The target is a PIN domain nuclease from Eggerthellaceae.

Target sequence: MGALVDTNVVIDALADRGEWADDAKSLLFLASQGKAHLAVSGSTLTDIYYLVNRYVYHDKARSLQVVSILLDSLSVADVGFGECLRGAHSGIRDFEDAVVAEAARRAGLDYIVTRNERDYRGSEVPVISPGAYLKKLLG

Starting minibinder: MKKALAILALFASILSGGEVDFDFDFDKLDPEEEKKLAKKYIKVFKKKKGKNLVVKLYEKYFQ

A model of the two together, with the target as the first chain:
Amino acid sequence: MGALVDTNVVIDALADRGEWADDAKSLLFLASQGKAHLAVSGSTLTDIYYLVNRYVYHDKARSLQVVSILLDSLSVADVGFGECLRGAHSGIRDFEDAVVAEAARRAGLDYIVTRNERDYRGSEVPVISPGAYLKKLLG
Amino acid sequence: MKKALAILALFASILSGGEVDFDFDFDKLDPEEEKKLAKKYIKVFKKKKGKNLVVKLYEKYFQ
């Protein structure tokens, strides 16, 4: 069983942001233990690099270490021509979300973990909140 | 468990605004060094106060 976590879930975990921060942190921690299979899109990693470099470290080497640590625990759901093409014809409103959903489908993932389930309305891959997915993993 | 320590270090570092730094060679740490760093990073979370499932999960698996 595996899931894609969207960019906001990763930000919630790293920045201790909002009511969902603890659930998001727990998911990343379980992935680091090999107890959850979590994937991100490549654009999530570039967004995380930008944010930690801009607001935390102001240093390329340390910001790249964040990316490396995440890559040690998370897989990357590939985006290619097909994901972009299918995303452009998707019923999902936002093109970026549509491409993420296609990447999750190509990777054979069972869920998209997001705190904004409406954003993925129309996704062939089921969507789930961080808390609900965490509950599934913990039993 | 070096990956778990690295993730905990990442959470602690960003939460502290970069003040808590990484040890670059997590793979060369012995178990006593690993415990010492884990306690340091957990202390950062406890300063923030509030429920923290990550702290509970970490203490369960490294204690």

All structures and binding outcomes described here were computed, and none was measured in an experiment.

## Step 1: Position 54

The first swap was Val54 to Met in the binder's third helix, where valine lay against the target's Lys25 and Phe29. Once it was made, the binder was predicted to hold the target more tightly, and this variant became the parent.

Methionine kept the target's Lys25 and traded Phe29 for Asp22. Among other shifts, binder Phe45 reached target Lys25, and binder Lys49 formed a salt bridge with target Asp22. The longer, flexible side chain may have helped this region settle against the target.

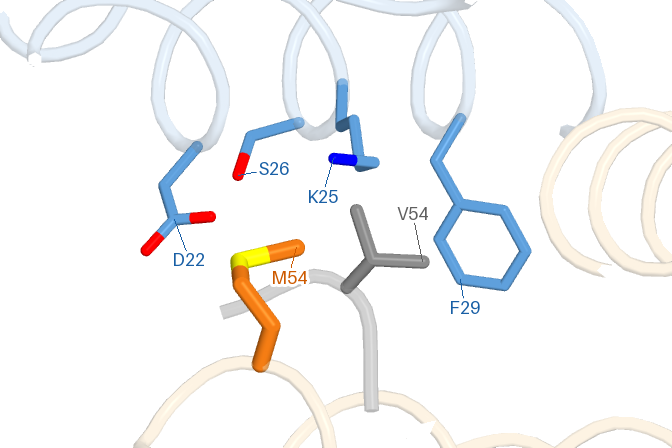
Val54 to Met, with the old side chain in gray, the new one in orange, and target Asp22, Lys25, Ser26 and Phe29 in blue. Throughout, dashed lines are the polar contacts of just the one model drawn; the description keeps to bonds found in a majority of the models.

## Step 2: Positions 9, 10 and 57

This step combined Ala9 to Gly and Leu10 to Val in the binder's first helix with Leu57 to Lys in its third. Only Leu10 had steady contacts in the parent, with target Leu14, Val66, Ile69 and Leu70. With the parent as the baseline, the swaps greatly raised predicted affinity, and all were carried forward.

Val10 retained the target's Val66 and Ile69, Lys57 hydrogen-bonded to target Ser26, and Gly9 made no lasting contact. Binder Phe22 also gained target Val66. A smaller residue at position 10 may have fitted this hydrophobic patch better, but no swap was tested alone.

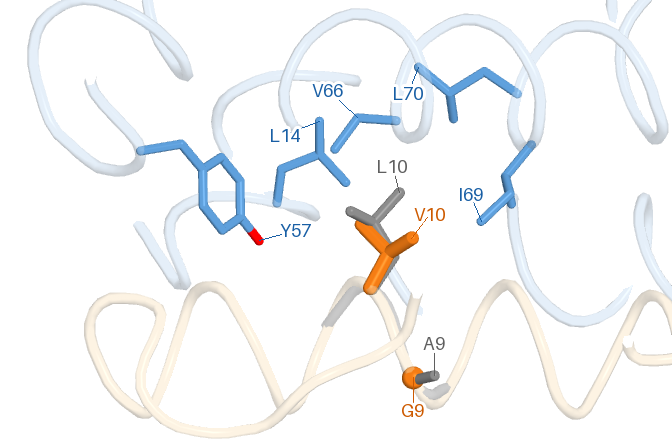
Leu10 to Val and Ala9 to Gly, with target Leu14, Tyr57, Val66, Ile69 and Leu70.

## Step 3: Position 13

Ser13 to Val changed a first-helix residue that hydrogen-bonded to target Tyr57. Introducing it brought a decline in predicted binding, so the parent stayed.

Valine touched the tyrosine without the hydrogen bond, and binder Ile14 lost its own contact with that residue. Either loss could have contributed.

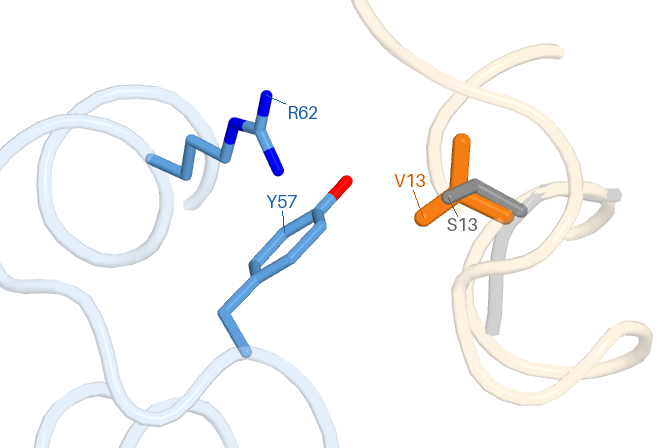
Ser13 to Val beside target Tyr57 and Arg62.

## Step 4: Position 17

Gly17 to Lys added a long, charged side chain to a binder loop that only grazed target Val56. With the swap in place, the binder was predicted to bind about as before, and the parent was kept.

Lysine likewise only brushed that valine, which suggests it found no useful partner.

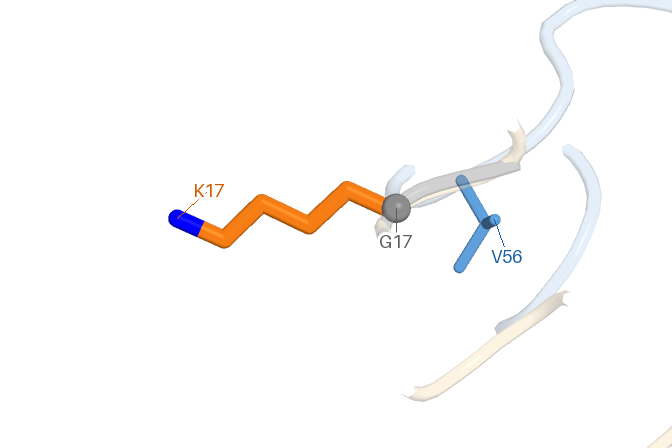
Gly17 to Lys near target Val56.

## Step 5: Positions 13, 49 and 61

Ser13 to Asp, Lys49 to Gly and Tyr61 to Phe came together. In the parent, Ser13 bonded to target Tyr57, loop residue Lys49 formed salt bridges with target Asp16 and Asp22, and third-helix Tyr61 rested on target Phe29 and Gln33. Relative to the parent, the combination lowered predicted affinity and was dropped.

Asp13 kept the hydrogen bond and paired with target Arg62, while Phe61 preserved the tyrosine's contacts. Gly49 lost the salt bridges, although binder Lys51 picked up target Asp22. Binder Ile14 and Phe22 both lost target Tyr57. The cost may have arisen at either site, and this step could not separate them.

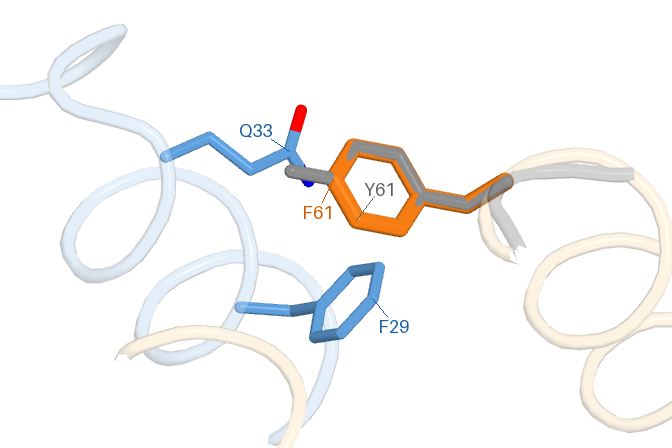
Tyr61 to Phe with target Phe29 and Gln33.

## Step 6: Position 11

Phe11 to Leu replaced a first-helix ring nestled among target Ala13, Leu14, Lys25 and Leu28. The swap produced a large decline in modelled binding and was not kept.

Leucine reached only the target's Leu14, and binder Phe45 and Lys49 lost target Lys25 and Asp16, respectively. Hydrophobicity alone was apparently insufficient without the ring's size and flat shape.

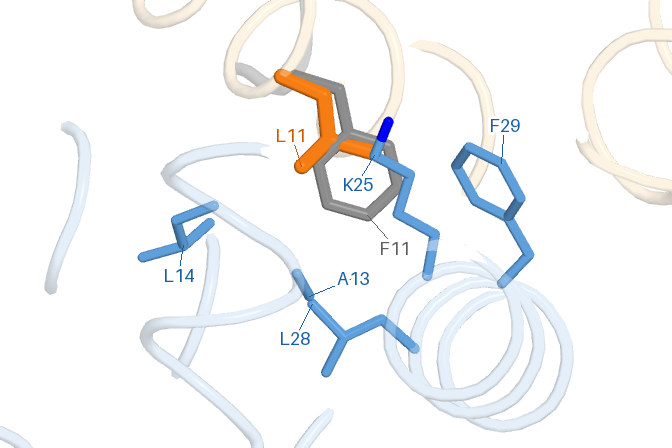
Phe11 to Leu among target Ala13, Leu14, Lys25, Leu28 and Phe29.

## Step 7: Position 22

Phe22 to Lys altered a binder loop residue that lay against target Tyr57, Gln65, Val66 and Ile69. Once it carried lysine, the binder was predicted to bind far more loosely, and the parent stood.

The variant could not be placed reliably on the target, so its contacts were unknown. Exchanging a ring for a charge over a largely nonpolar surface was the likely cost.

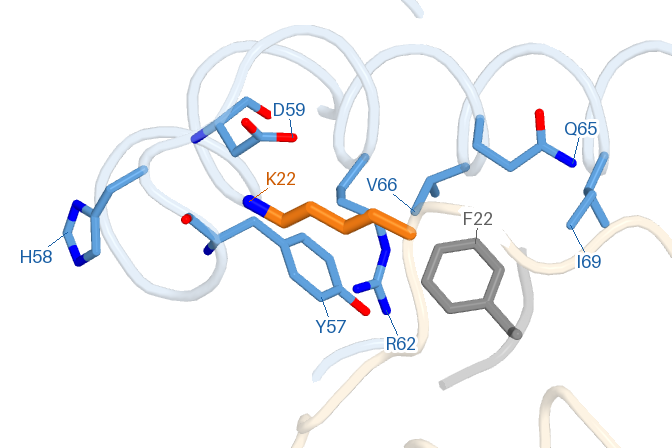
Phe22 to Lys, overlaid on the parent's pose, with target residues including Tyr57, Arg62, Gln65, Val66 and Ile69.

## Step 8: Position 11

Phe11 to Val put a small, branched residue where the binder's ring met target Ala13, Leu14, Lys25 and Leu28. Against the parent, it sharply lowered computed affinity and was discarded.

Like leucine, valine held only target Leu14, and binder Ile7, Ile14 and Phe45 also shed contacts. This again pointed to an underfilled pocket.

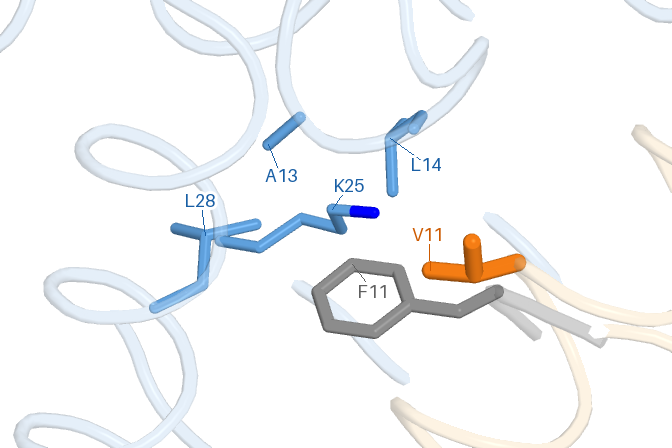
Phe11 to Val with target Ala13, Leu14, Lys25 and Leu28.

## Step 9: Position 42

Ile42 to Val shortened a residue in the binder's second helix that had no stable contact with the target. What followed was a steep decline in predicted binding, so isoleucine stayed.

Valine did not engage the target either, but binder Phe45 lost target Lys25, and binder Met54 shifted from target Asp22 and Ser26 to Phe29. Ile42 may have supported the internal packing that positioned those side chains.

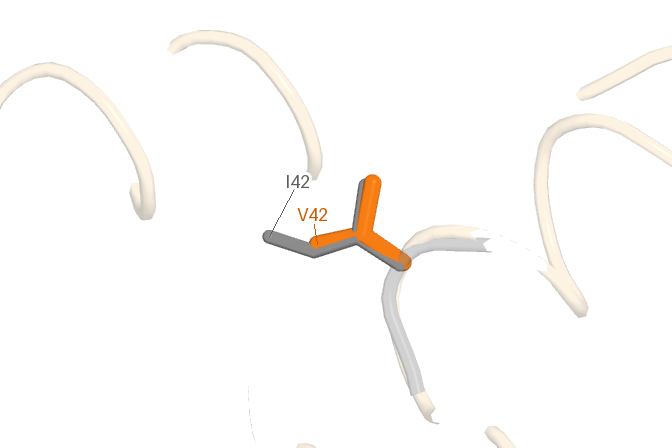
Ile42 to Val, with no target residue near enough to be drawn.

## Step 10: Position 52

Asn52 to Lys changed a residue at the start of the binder's third helix that hydrogen-bonded to target Asp22. With lysine there, the binder was expected to bind more tightly, and this variant became the parent.

Lys52 itself made no persistent contact. Instead, binder Lys51 took over from Lys49 in forming salt bridges with target Asp16 and Asp22. The benefit may have come from a rearranged loop or from extra positive charge near these acidic residues.

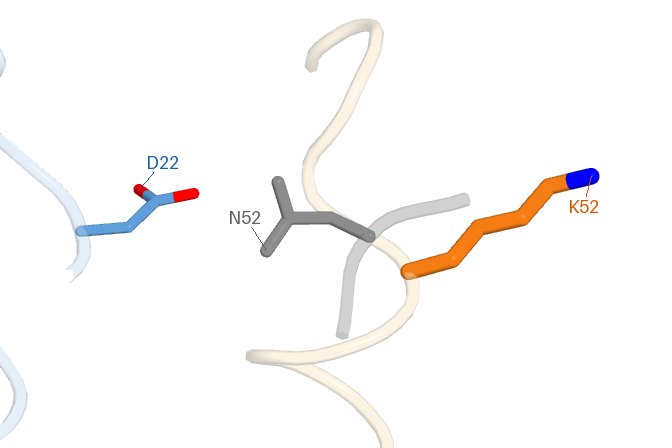
Asn52 to Lys near target Asp22.

## Step 11: Position 7

Ile7 to Leu moved the branch point of a first-helix side chain that touched target Ser32 and Ile69. Compared with the parent, this greatly reduced predicted affinity and was not retained.

Leucine met target Leu28 and Phe29 instead, and binder Phe45 lost target Lys25. Since the two side chains are isomers, shape was probably what mattered.

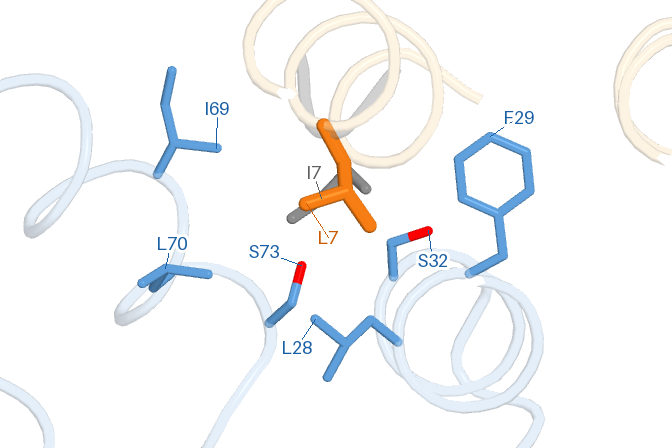
Ile7 to Leu amid target Leu28, Phe29, Ser32, Ile69, Leu70 and Ser73.

## Step 12: Position 13

Ser13 to Asp was now tried alone, replacing the binder hydroxyl that bonded to target Tyr57. Introducing it led to weaker modelled binding, and serine stayed.

Aspartate again kept the hydrogen bond and added a salt bridge to target Arg62. However, binder Ile14 lost target Tyr57, and binder Phe22 lost target Tyr57 and Val66. Valine had also cost Ile14 that contact, so larger residues here seemed to disturb neighboring packing. This swap could account for at least part of the decline in step 5.

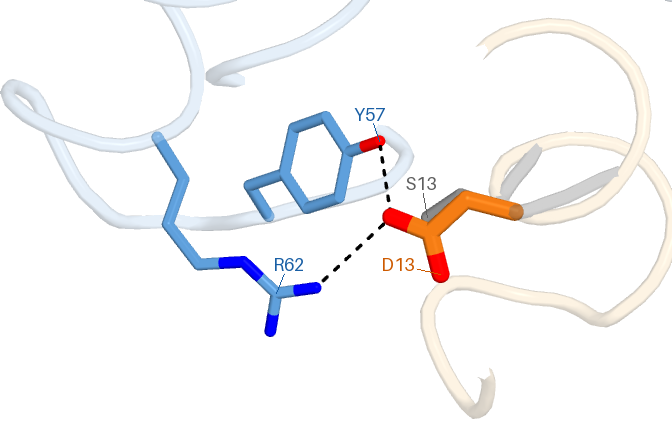
Ser13 to Asp beside target Tyr57 and Arg62.

## Step 13: Position 11

Phe11 to Tyr added a hydroxyl to the binder ring seated among target Ala13, Leu14, Lys25 and Leu28. After the swap, the binder was predicted to bind much as before, and the parent remained.

Tyrosine lost target Leu28 but kept the other contacts and hydrogen-bonded to the backbone of target Lys25. Together with the leucine and valine results, this suggested that the aromatic ring was the important feature.

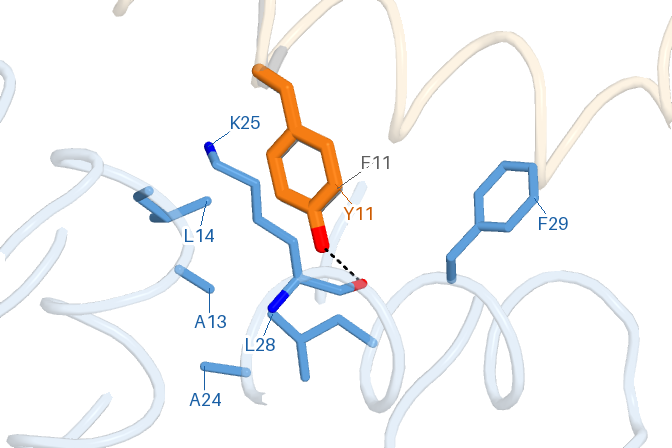
Phe11 to Tyr with target Ala13, Leu14, Ala24, Lys25, Leu28 and Phe29.

## Step 14: Positions 14, 23 and 61

This step joined Ile14 to Asp, Asp23 to Phe and Tyr61 to Arg. First-helix Ile14 had touched target Leu14 and Tyr57, and Tyr61 had touched target Phe29 and Gln33. Asp23, in a binder loop, had a salt bridge to target Arg62 and a hydrogen bond to target Gln65. With the parent as the reference, the set cut predicted affinity severely and was dropped.

No trustworthy bound arrangement emerged. Placing charges against nonpolar surfaces and removing a salt bridge were both plausible causes, but no single swap could be blamed.

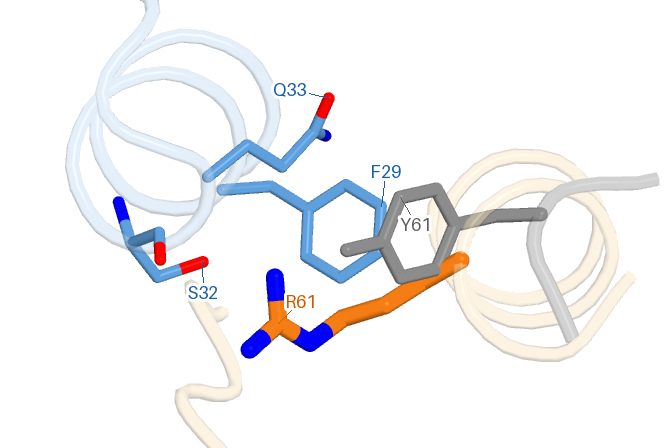
Tyr61 to Arg, overlaid on the parent's pose, with target Phe29, Ser32 and Gln33.

## Step 15: Position 48

Lys48 to His changed a binder loop residue with no regular partner on the target. Making the swap gave essentially no shift in predicted binding, and it was not carried forward.

Histidine found no steady partner either, which probably explained the tolerance.

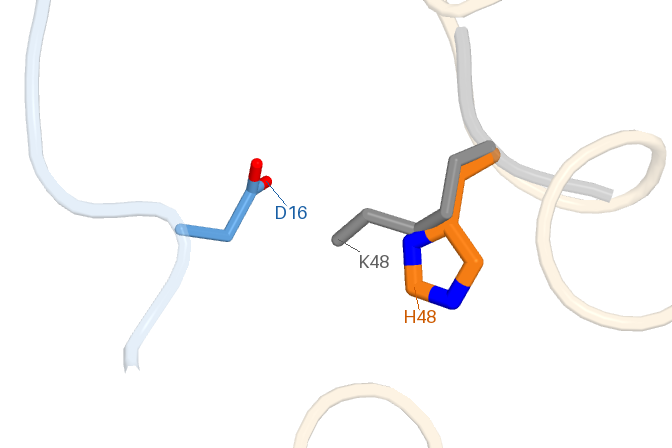
Lys48 to His with target Asp16.

## Step 16: Position 4

Ala4 to Ser added a hydroxyl early in the binder's first helix, where alanine sat against target Phe29. Once serine was in place, the binder was predicted to bind much more loosely, so the parent was retained.

Serine kept that contact and added a hydrogen bond to target Ser32, so the contacts did not explain the result. The cost of partly burying a hydroxyl, or serine's lower helix propensity, may have contributed.

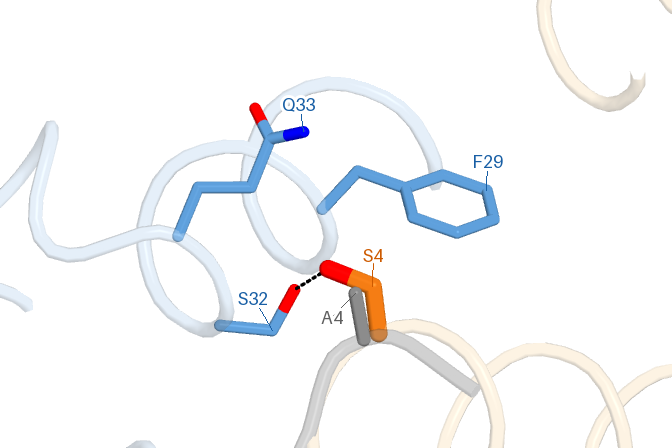
Ala4 to Ser beside target Phe29, Ser32 and Gln33.

## The design and its lessons

The best design overall came from step 10 and carried Ala9 to Gly, Leu10 to Val, Asn52 to Lys, Val54 to Met and Leu57 to Lys. It was predicted to bind far better than the starting design, with a confidently modelled interface.

Final sequence: MKKALAILGVFASILSGGEVDFDFDFDKLDPEEEKKLAKKYIKVFKKKKGKKLMVKKYEKYFQ

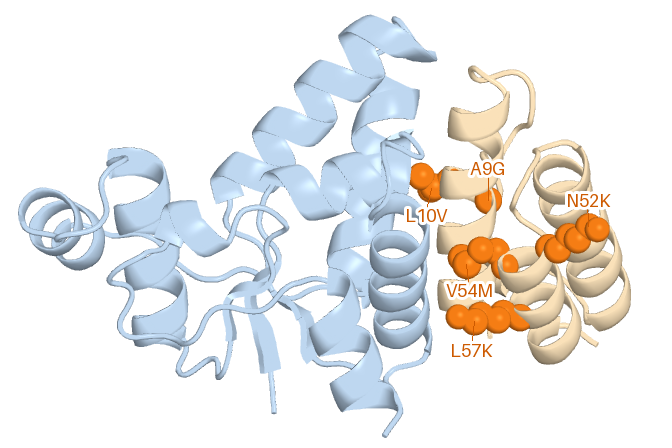
The whole final complex, with the target in pale blue, the binder in pale orange, and side chains that differ from the start as orange spheres.

The predictions favored a closely fitted first helix on the binder: alanine at position 4 against target Phe29, isoleucine at 7 against target Ser32 and Ile69, and phenylalanine or tyrosine at 11 between target Leu14 and Lys25. Around target Tyr57, Val66 and Ile69, they favored the binder's small Ser13 and aromatic Phe22. Its hydrophobic Val10 and Ile14 also sat there, though these positions were varied only in combinations.

Elsewhere, the favored design placed Met54 by target Asp22 and Lys25, a loop lysine by target Asp16 and Asp22, aspartates by target Arg62, and third-helix aromatics over target Phe29.

The predictions argued against replacing the binder's ring at 11 with a smaller aliphatic side chain, putting lysine at 22, changing the branching at 7, enlarging Ser13 or trimming Ile42. They also cautioned against judging a swap by the polar bonds it adds, since new ones at binder positions 4 and 13 came with weaker predicted binding.